Replacements in a minibinder designed against 7,8-dihydroneopterin aldolase

The target was 7,8-dihydroneopterin aldolase from Actinomycetota.

Target sequence: MSGVADRIALTGLRARGFHGVFPEERRDGQDFVTDVVVHLDVAPAAATDDLSLTVNYAEVAGAVLEVVTGEPVDLIETVAERIARSVLDSQPVAAAVDVTVHKPGAPIEADFADVAVTVSRSRP

Starting minibinder: SLEFVEFFREFFEKFAGGKYMPKVRKAVKKLLDYLKNEENYRKFREDLKKDPKKAFLKHASLFEDLDEEEVEDEARRMGQFMDNMMEFLERRR

Backbone model:
């Protein structure tokens, strides 16, 4: 299959949001850390030095920040899904996206250092 | 400050604005013009670090009559969104 082999990664985007099942998470918020890997063919942009033929990194960051500060949901799976949808909708050159959402500041009662989920999505 | 204002306005109108009620969207547009002034930006940024919801309500209410109870959730989210975006842009330097 002649698929895309190239990728662009935005790693470690830290932002405060209110997602979670616990009242203190919803009230006080916590940091989420997001990694986004966009799969595409970079050759057209590289051949012409044309910004419109590649991923707009600032828009991807904006999409992450908007979802992380968006209407609270219970699950980081939902956060990751919504980020993936937003990236695919806003970045036409993207063939697929991998989104990892970390929740390093889990409530005190949790004994985990970090909880993370990765979703992978492609265009239909 | 102009970097934040230009980026946030463009992104907000393209991708995020429809998720907020009309009065909040209008308040954001006017607030962004206000933030083009460096002194206004610094005051807002300082307030955001203390309490994003209160910062948004305080500074945006200069331009729109915002009923705090009606817009509380959106003000909290918008304040946090602006704080996160400003932090992102500052760290990128």
């Amino acid at each position: 299959m002649s698929g895309v082999a190239d990728r662009i990664a935005l790693t470690g985007l830290r932002a405060r949001g209110f997602h979670g099942v616990f009242p203190e998470e919803r009230r006080d918020g916590q940091d989420f850390v997001t990694d986004v890997v966009v799969h595409l063919d970079v050759a057209p942009a590289a051949a012409t030095d044309d910004l419109s033929l590649t991923v707009n990194y600032a828009e991807v960051a904006g999409a992450v920040l908007e979802v992380v500060t968006g209407e609270p949901v219970d699950l980081i799976e939902t956060v990751a899904e919504r980020i993936a949808r937003s990236v695919l909708d806003s970045q036409p050159v993207a063939a697929a996206v991998d989104v990892t959402v970390h929740k390093p500041g889990a409530p005190i009662e949790a004994d985990f250092a970090d909880v993370a989920v990765t979703v992978s999505r492609s265009r239909p | 400050s102009l970097e934040f204002v230009e980026f946030f306005r463009e992104f907000f109108e393209k991708f995020a604005g429809g998720k907020y009620m009309p009065k909040v969207r209008k308040a954001v547009k006017k607030l962004l013009d206000y933030l083009k002034n460096e002194e206004n930006y610094r005051k807002f940024r300082e307030d955001l670090k203390k309490d994003p919801k209160k910062a948004f309500l305080k500074h945006a209410s200069l331009f729109e009559d915002l009923d705090e109870e009606e817009v509380e959730d959106e003000a909290r989210r918008m304040g946090q969104f602006m704080d996160n975006m400003m932090e992102f842009l500052e760290r990128r330097r």

All structures and outcomes here were predicted computationally, and none has been tested by experiment.

Carrying A16L/F81M, the binder was predicted to attach far less firmly than the starting design. Its Ala16, in helix 1, had touched the target's Glu66, while Phe81, in helix 5, had rested on the target's Leu65, Glu66 and Thr69. The variant could not be placed reliably on the target, and the loss could not be assigned to either replacement.

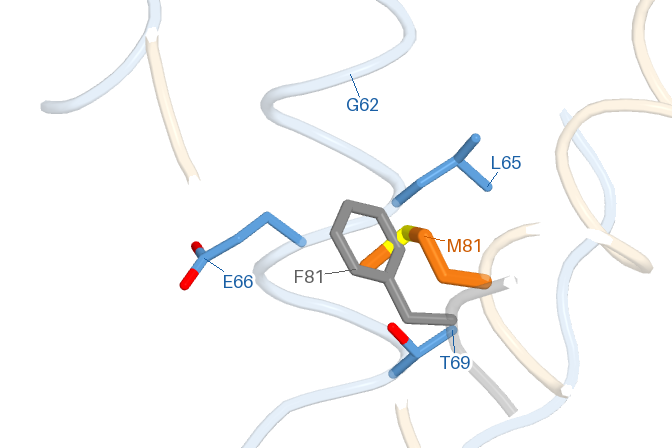
F81M beside the target's Gly62, Leu65, Glu66 and Thr69, with the old side chain gray, the new one orange and target residues blue. Here and below, any dashes link polar atoms that lie close in one sampled model; the description keeps to bonds found in a majority of the models.

R76K registered as probably neutral for predicted affinity. In helix 5, Arg76 had lain against the target's loop residue Phe18. Lysine kept that contact and added hydrogen bonds to the backbone of the target's Arg26 and Arg27. However, the binder's Glu10 came close to the target's Glu59, and repulsion may have offset the new bonds. The starting design remained the current lead.

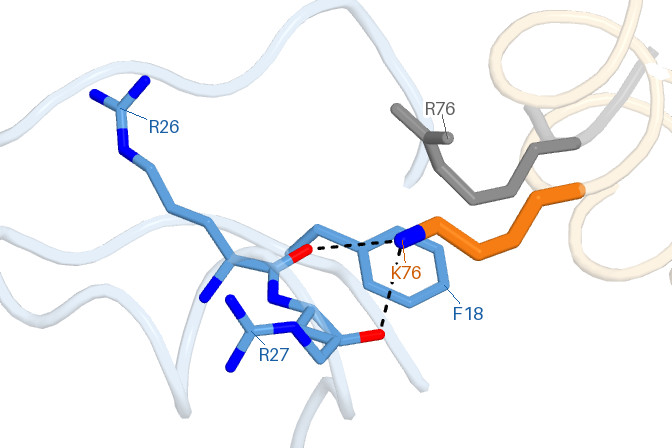
R76K with the target's Phe18, Arg26 and Arg27.

R77H/F88Y produced much looser modelled binding than the current lead. Both positions lie in helix 5, where Arg77 had reached the target's Gly70 and Glu71, and Phe88 had covered its Leu13, Ala61 and Leu65. No convincing complex emerged. Histidine is shorter than arginine and mostly uncharged, and tyrosine brings a hydroxyl to a nonpolar patch, so either could have been responsible.

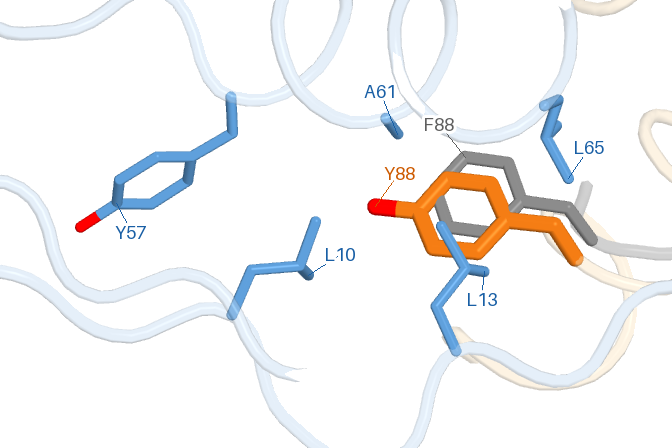
F88Y with the target's Leu10, Leu13, Tyr57, Ala61 and Leu65.

With R76W, the design was expected to be a far weaker binder. Tryptophan might in principle stack on the target's Phe18, which the arginine had touched, but its binding position was left unresolved. The site perhaps needed a flexible, positive side chain more than a ring.

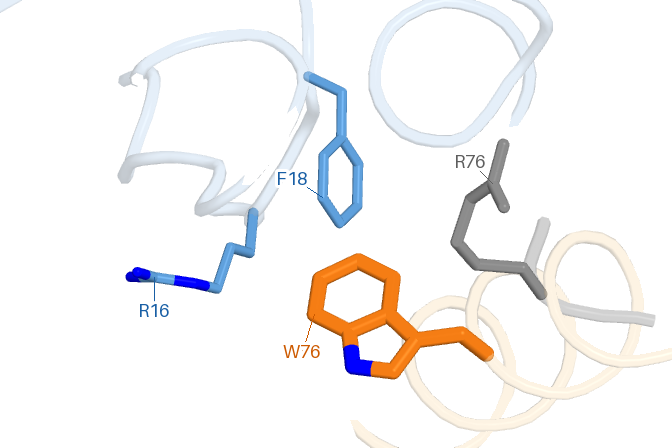
R76W with the target's Arg16 and Phe18.

For N84W, the computed verdict was a severely impaired binder. Asn84, in helix 5, had touched the target's Ala15 and Leu65 and hydrogen-bonded to the backbone of its Arg16, in a strand. The variant had no dependable fit. A bulky indole was probably unable to stand in for a small amide so close to the target's main chain.

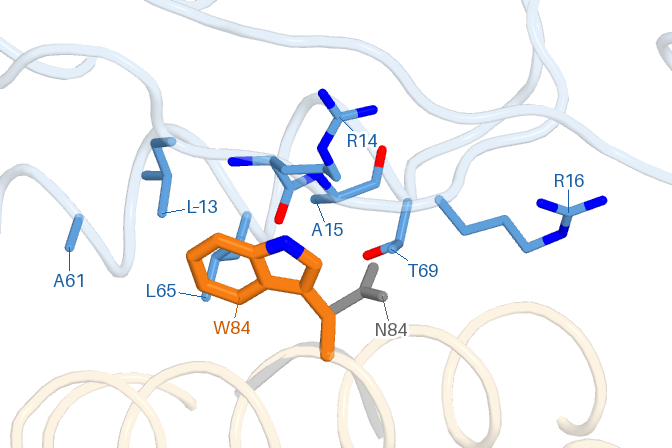
N84W laid onto the earlier design's pose, with the target's Ala15, Arg16 and Leu65.

Carrying R76I, the binder was predicted to hold the target less firmly. Arginine's contact with the target's Phe18 gave way to an uncertain placement. Like tryptophan, isoleucine lacks a charge, which suggested that hydrophobic surface alone was insufficient here.

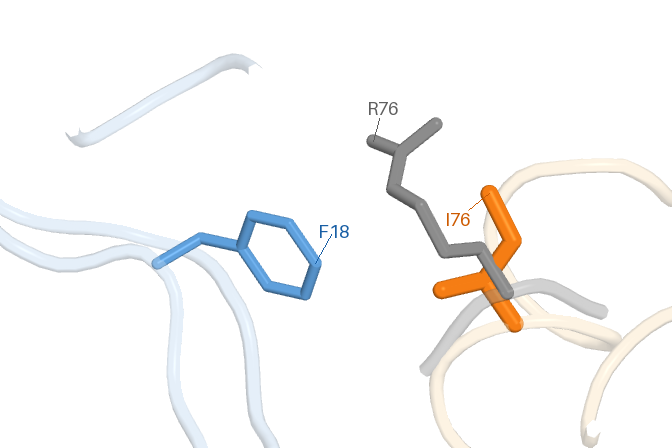
R76I with the target's Phe18.

F81W signalled a large loss of predicted affinity. Phenylalanine had fitted against Leu65, Glu66 and Thr69 on a target helix, whereas the tryptophan variant found no trustworthy arrangement. The larger ring may have been too much for that space.

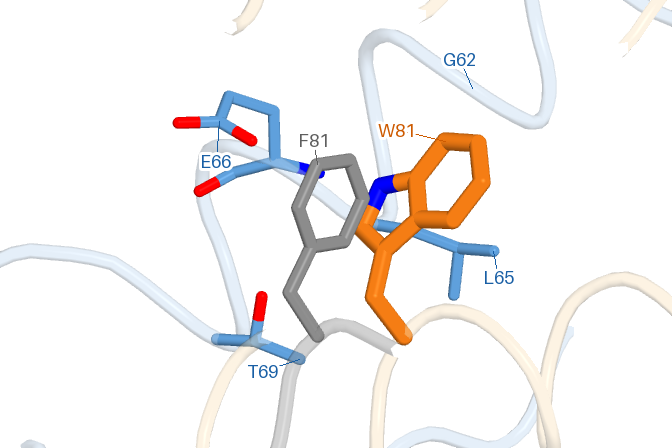
F81W with the target's Gly62, Leu65, Glu66 and Thr69.

F81L gave tighter computed binding than the current lead. Leucine kept the target's Leu65 and Thr69 but gave up Glu66. In the binder's helix 1, Phe15 gained contact with the target's Gly62 and Ala63, and Lys14 with its Glu59. Meanwhile, the binder's Phe11, Ala16 and Gln80 lost touch with the target's Ala63, Glu66 and Thr69, respectively. The smaller side chain seemed to let helix 1 settle differently, and this variant became the current lead.

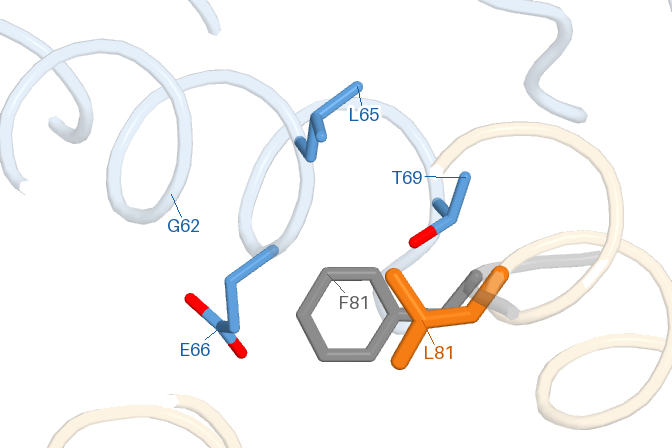
F81L with the target's Gly62, Leu65, Glu66 and Thr69.

With Q80N added, the design was predicted to be a much weaker binder. Gln80, in helix 5, had lain against the target's Arg16 and Phe18. Asparagine has the same amide but one methylene fewer, so it may have fallen short, although the model was too uncertain to show this.

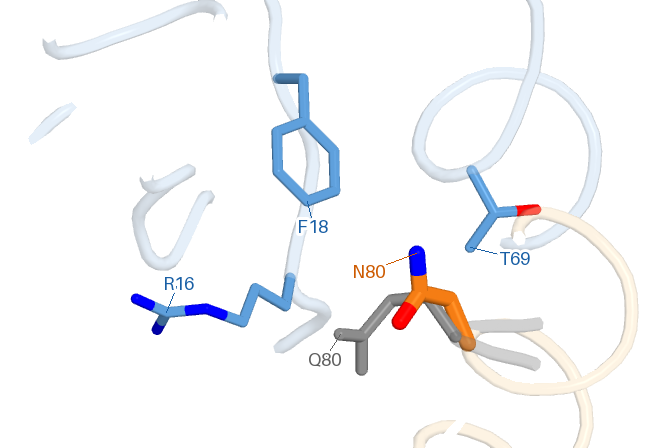
Q80N with the target's Arg16, Phe18 and Thr69.

The R76M/R77Q variant was judged badly impaired in the prediction. It removed two positive charges, one beside the target's Phe18 and one beside its Gly70 and Glu71, and yielded no credible complex. This fitted a preference for basic residues here, without separating the two replacements.

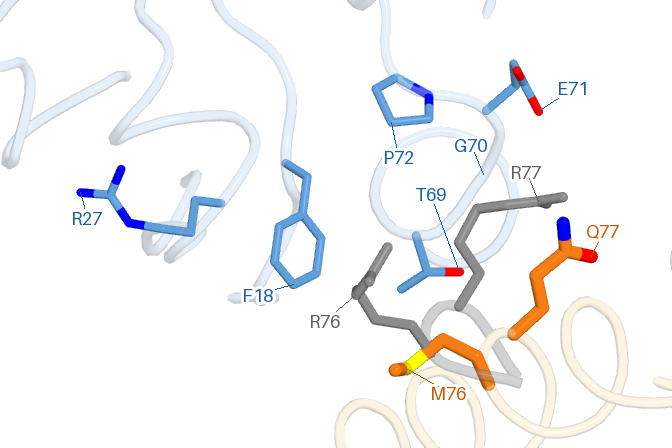
R76M/R77Q with the target's Phe18, Arg27, Gly70 and Glu71.

Carrying L81I, the binder was expected to attach far less firmly. Leucine had sat on the target's Leu65 and Thr69, but its isomer left the binding position in doubt. Isoleucine branches nearer the backbone and is less comfortable in a helix, so shape apparently mattered as well as size.

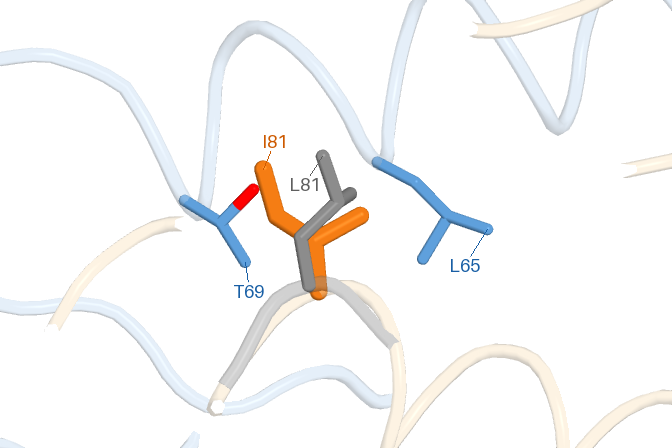
L81I laid onto the earlier design's pose, with the target's Leu65 and Thr69.

F7E/N84Q pointed to a steep fall in modelled affinity. Phe7, in helix 1, had covered the target's Ala58, and Asn84 had touched its Ala15 and bonded to its Arg16 backbone. The variant could not be positioned with confidence. Glutamate put a charge on a nonpolar contact, and the longer glutamine may have misplaced the amide, but neither was tried alone.

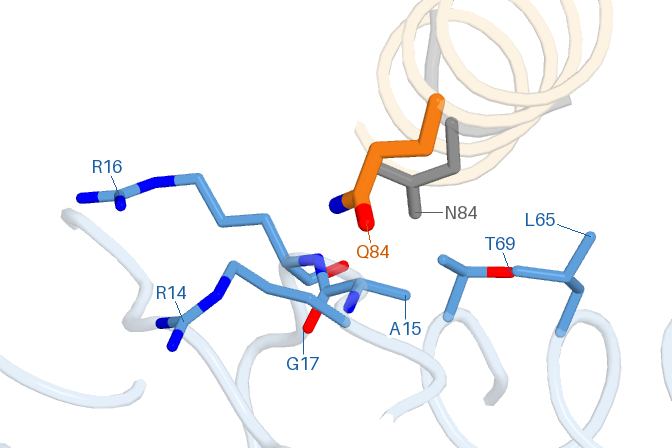
N84Q laid onto the earlier design's pose, with the target's Ala15, Arg16 and Thr69.

R76K, now on the Leu81 background, produced tighter predicted binding than the current lead. As before, lysine kept the contact with the target's Phe18 and added hydrogen bonds to the backbone of its Arg26 and Arg27, where an ammonium group could suit the carbonyl oxygens. This time no new approach between the binder's Glu10 and the target's Glu59 appeared, which may explain the different result. The replacement was carried forward with F81L.

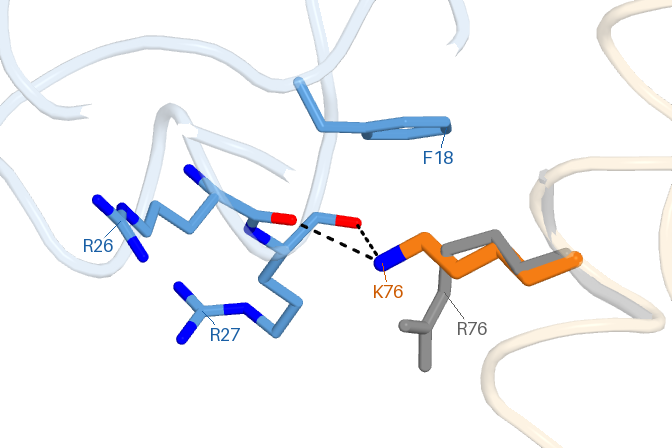
R76K with the target's Phe18, Arg26 and Arg27.

With E70K, the design was computed to bind about as well as the current lead. Neither glutamate nor lysine at this helix 5 position made lasting contact with the target, so reversing the charge presumably had little to act on. It was not kept.

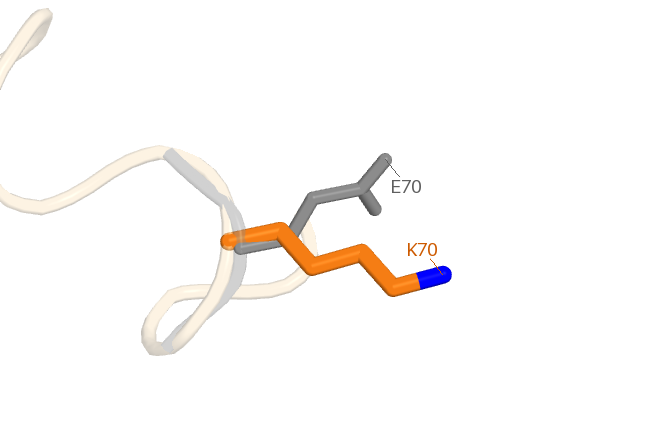
E70K, with no target residue close enough to be drawn.

For F15M, the predicted verdict was an impaired binder. Phe15, in helix 1, had spanned the target's Glu59, Gly62, Ala63, Glu66 and Ser90. Methionine held only Gly62 and Ala63, and the binder's Lys14 stopped packing against Glu59. A slender chain apparently could not cover as much as the flat ring.

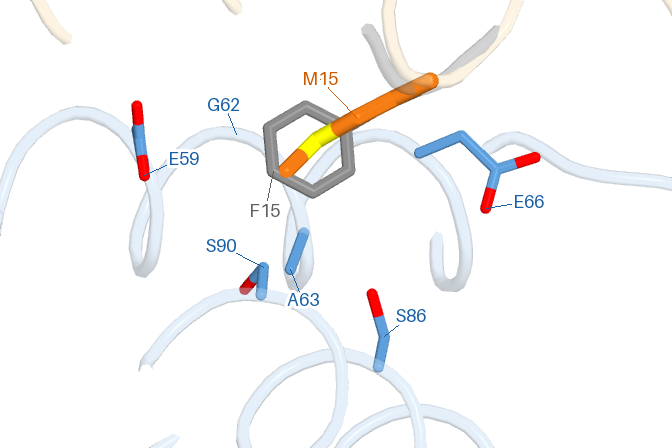
F15M with the target's Glu59, Gly62, Ala63, Glu66 and Ser90.

Carrying F15L, the binder was likewise modelled as attaching less firmly. Leucine also retained just the target's Gly62 and Ala63. The binder's Lys14 again lost its packing against the target's Glu59, and the binder's Glu10 drew near that same acid. Both aliphatic replacements thus suggested that the ring's breadth mattered.

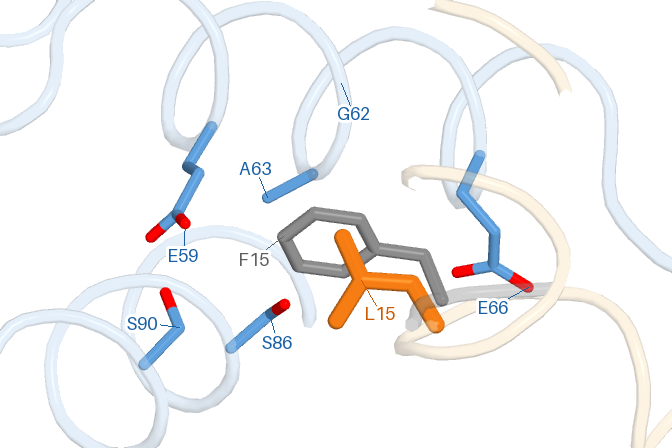
F15L with the target's Glu59, Gly62, Ala63, Glu66 and Ser90.

L81W indicated a large drop in predicted affinity. Tryptophan kept leucine's contacts with the target's Leu65 and Thr69 and added Glu66. However, the binder's Phe15 lost the target's Gly62 and Ala63, and its Lys19 no longer packed against Glu66. Bulk at position 81 seemed to push helix 1 out of place, roughly reversing what leucine had done for Phe15.

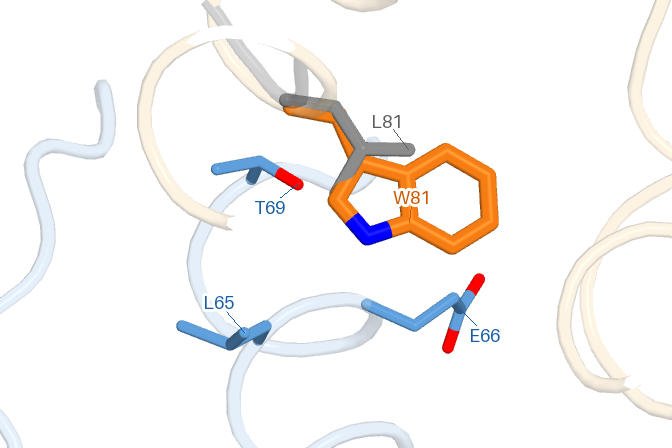
L81W with the target's Leu65, Glu66 and Thr69.

F11V/K14R, both in helix 1, gave tighter modelled binding than the current lead. Phe11 had touched the target's Gly62 and Glu66, and valine kept only Gly62. Arginine preserved lysine's salt bridge to the target's Glu59, though not its packing there, and added a hydrogen bond to the backbone of the target's Ser90. The binder's Ala16 also regained the target's Glu66. Reduced crowding, arginine's extra hydrogen-bond donors or both may have helped, and the pair was kept.

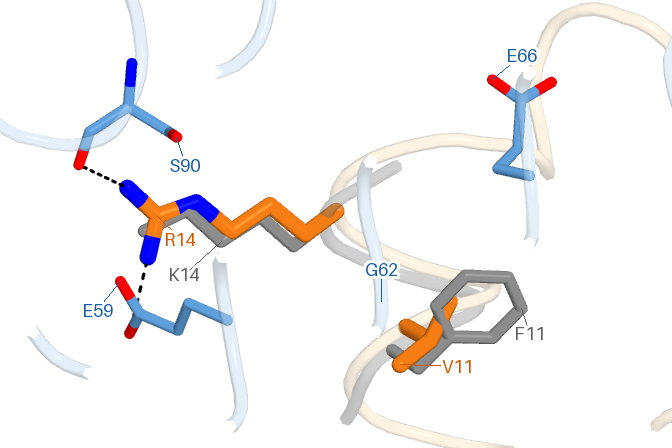
F11V/K14R with the target's Glu59, Gly62, Glu66 and Ser90.

The best design overall therefore carried F11V/K14R/R76K/F81L. It was predicted to bind far better than the starting design, with a confidently modelled interface.

Final minibinder: SLEFVEFFREVFERFAGGKYMPKVRKAVKKLLDYLKNEENYRKFREDLKKDPKKAFLKHASLFEDLDEEEVEDEAKRMGQLMDNMMEFLERRR

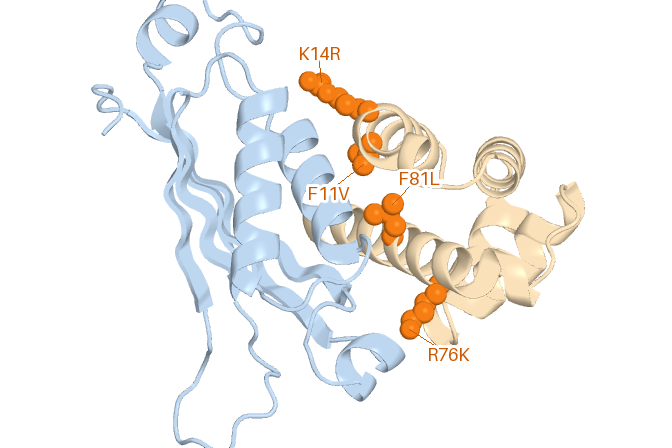
The whole final complex, with the target pale blue, the binder pale orange and the side chains that differ from the start as orange spheres.

The predictions favored a binder that covers the target helix around Gly62 and Leu65 with carefully sized nonpolar side chains. Binder position 15 did best with a broad phenylalanine ring, and position 81 with leucine. Phe7, Val11, Met85 and Phe88 completed this surface, although their individual contributions were not isolated.

Around that core, the models favored positive side chains: Arg14 and Lys19 paired with the target's Glu59 and Glu66, Arg77 lay beside its Glu71, and Lys76 reached past its Phe18 to the backbone of Arg26 and Arg27. The amides Gln80 and Asn84 were best left in place against the target's Arg16. The predictions argued against tryptophan at binder positions 76, 81 and 84, isoleucine at 76 and 81, a shorter amide at 80 and loss of the ring at 15.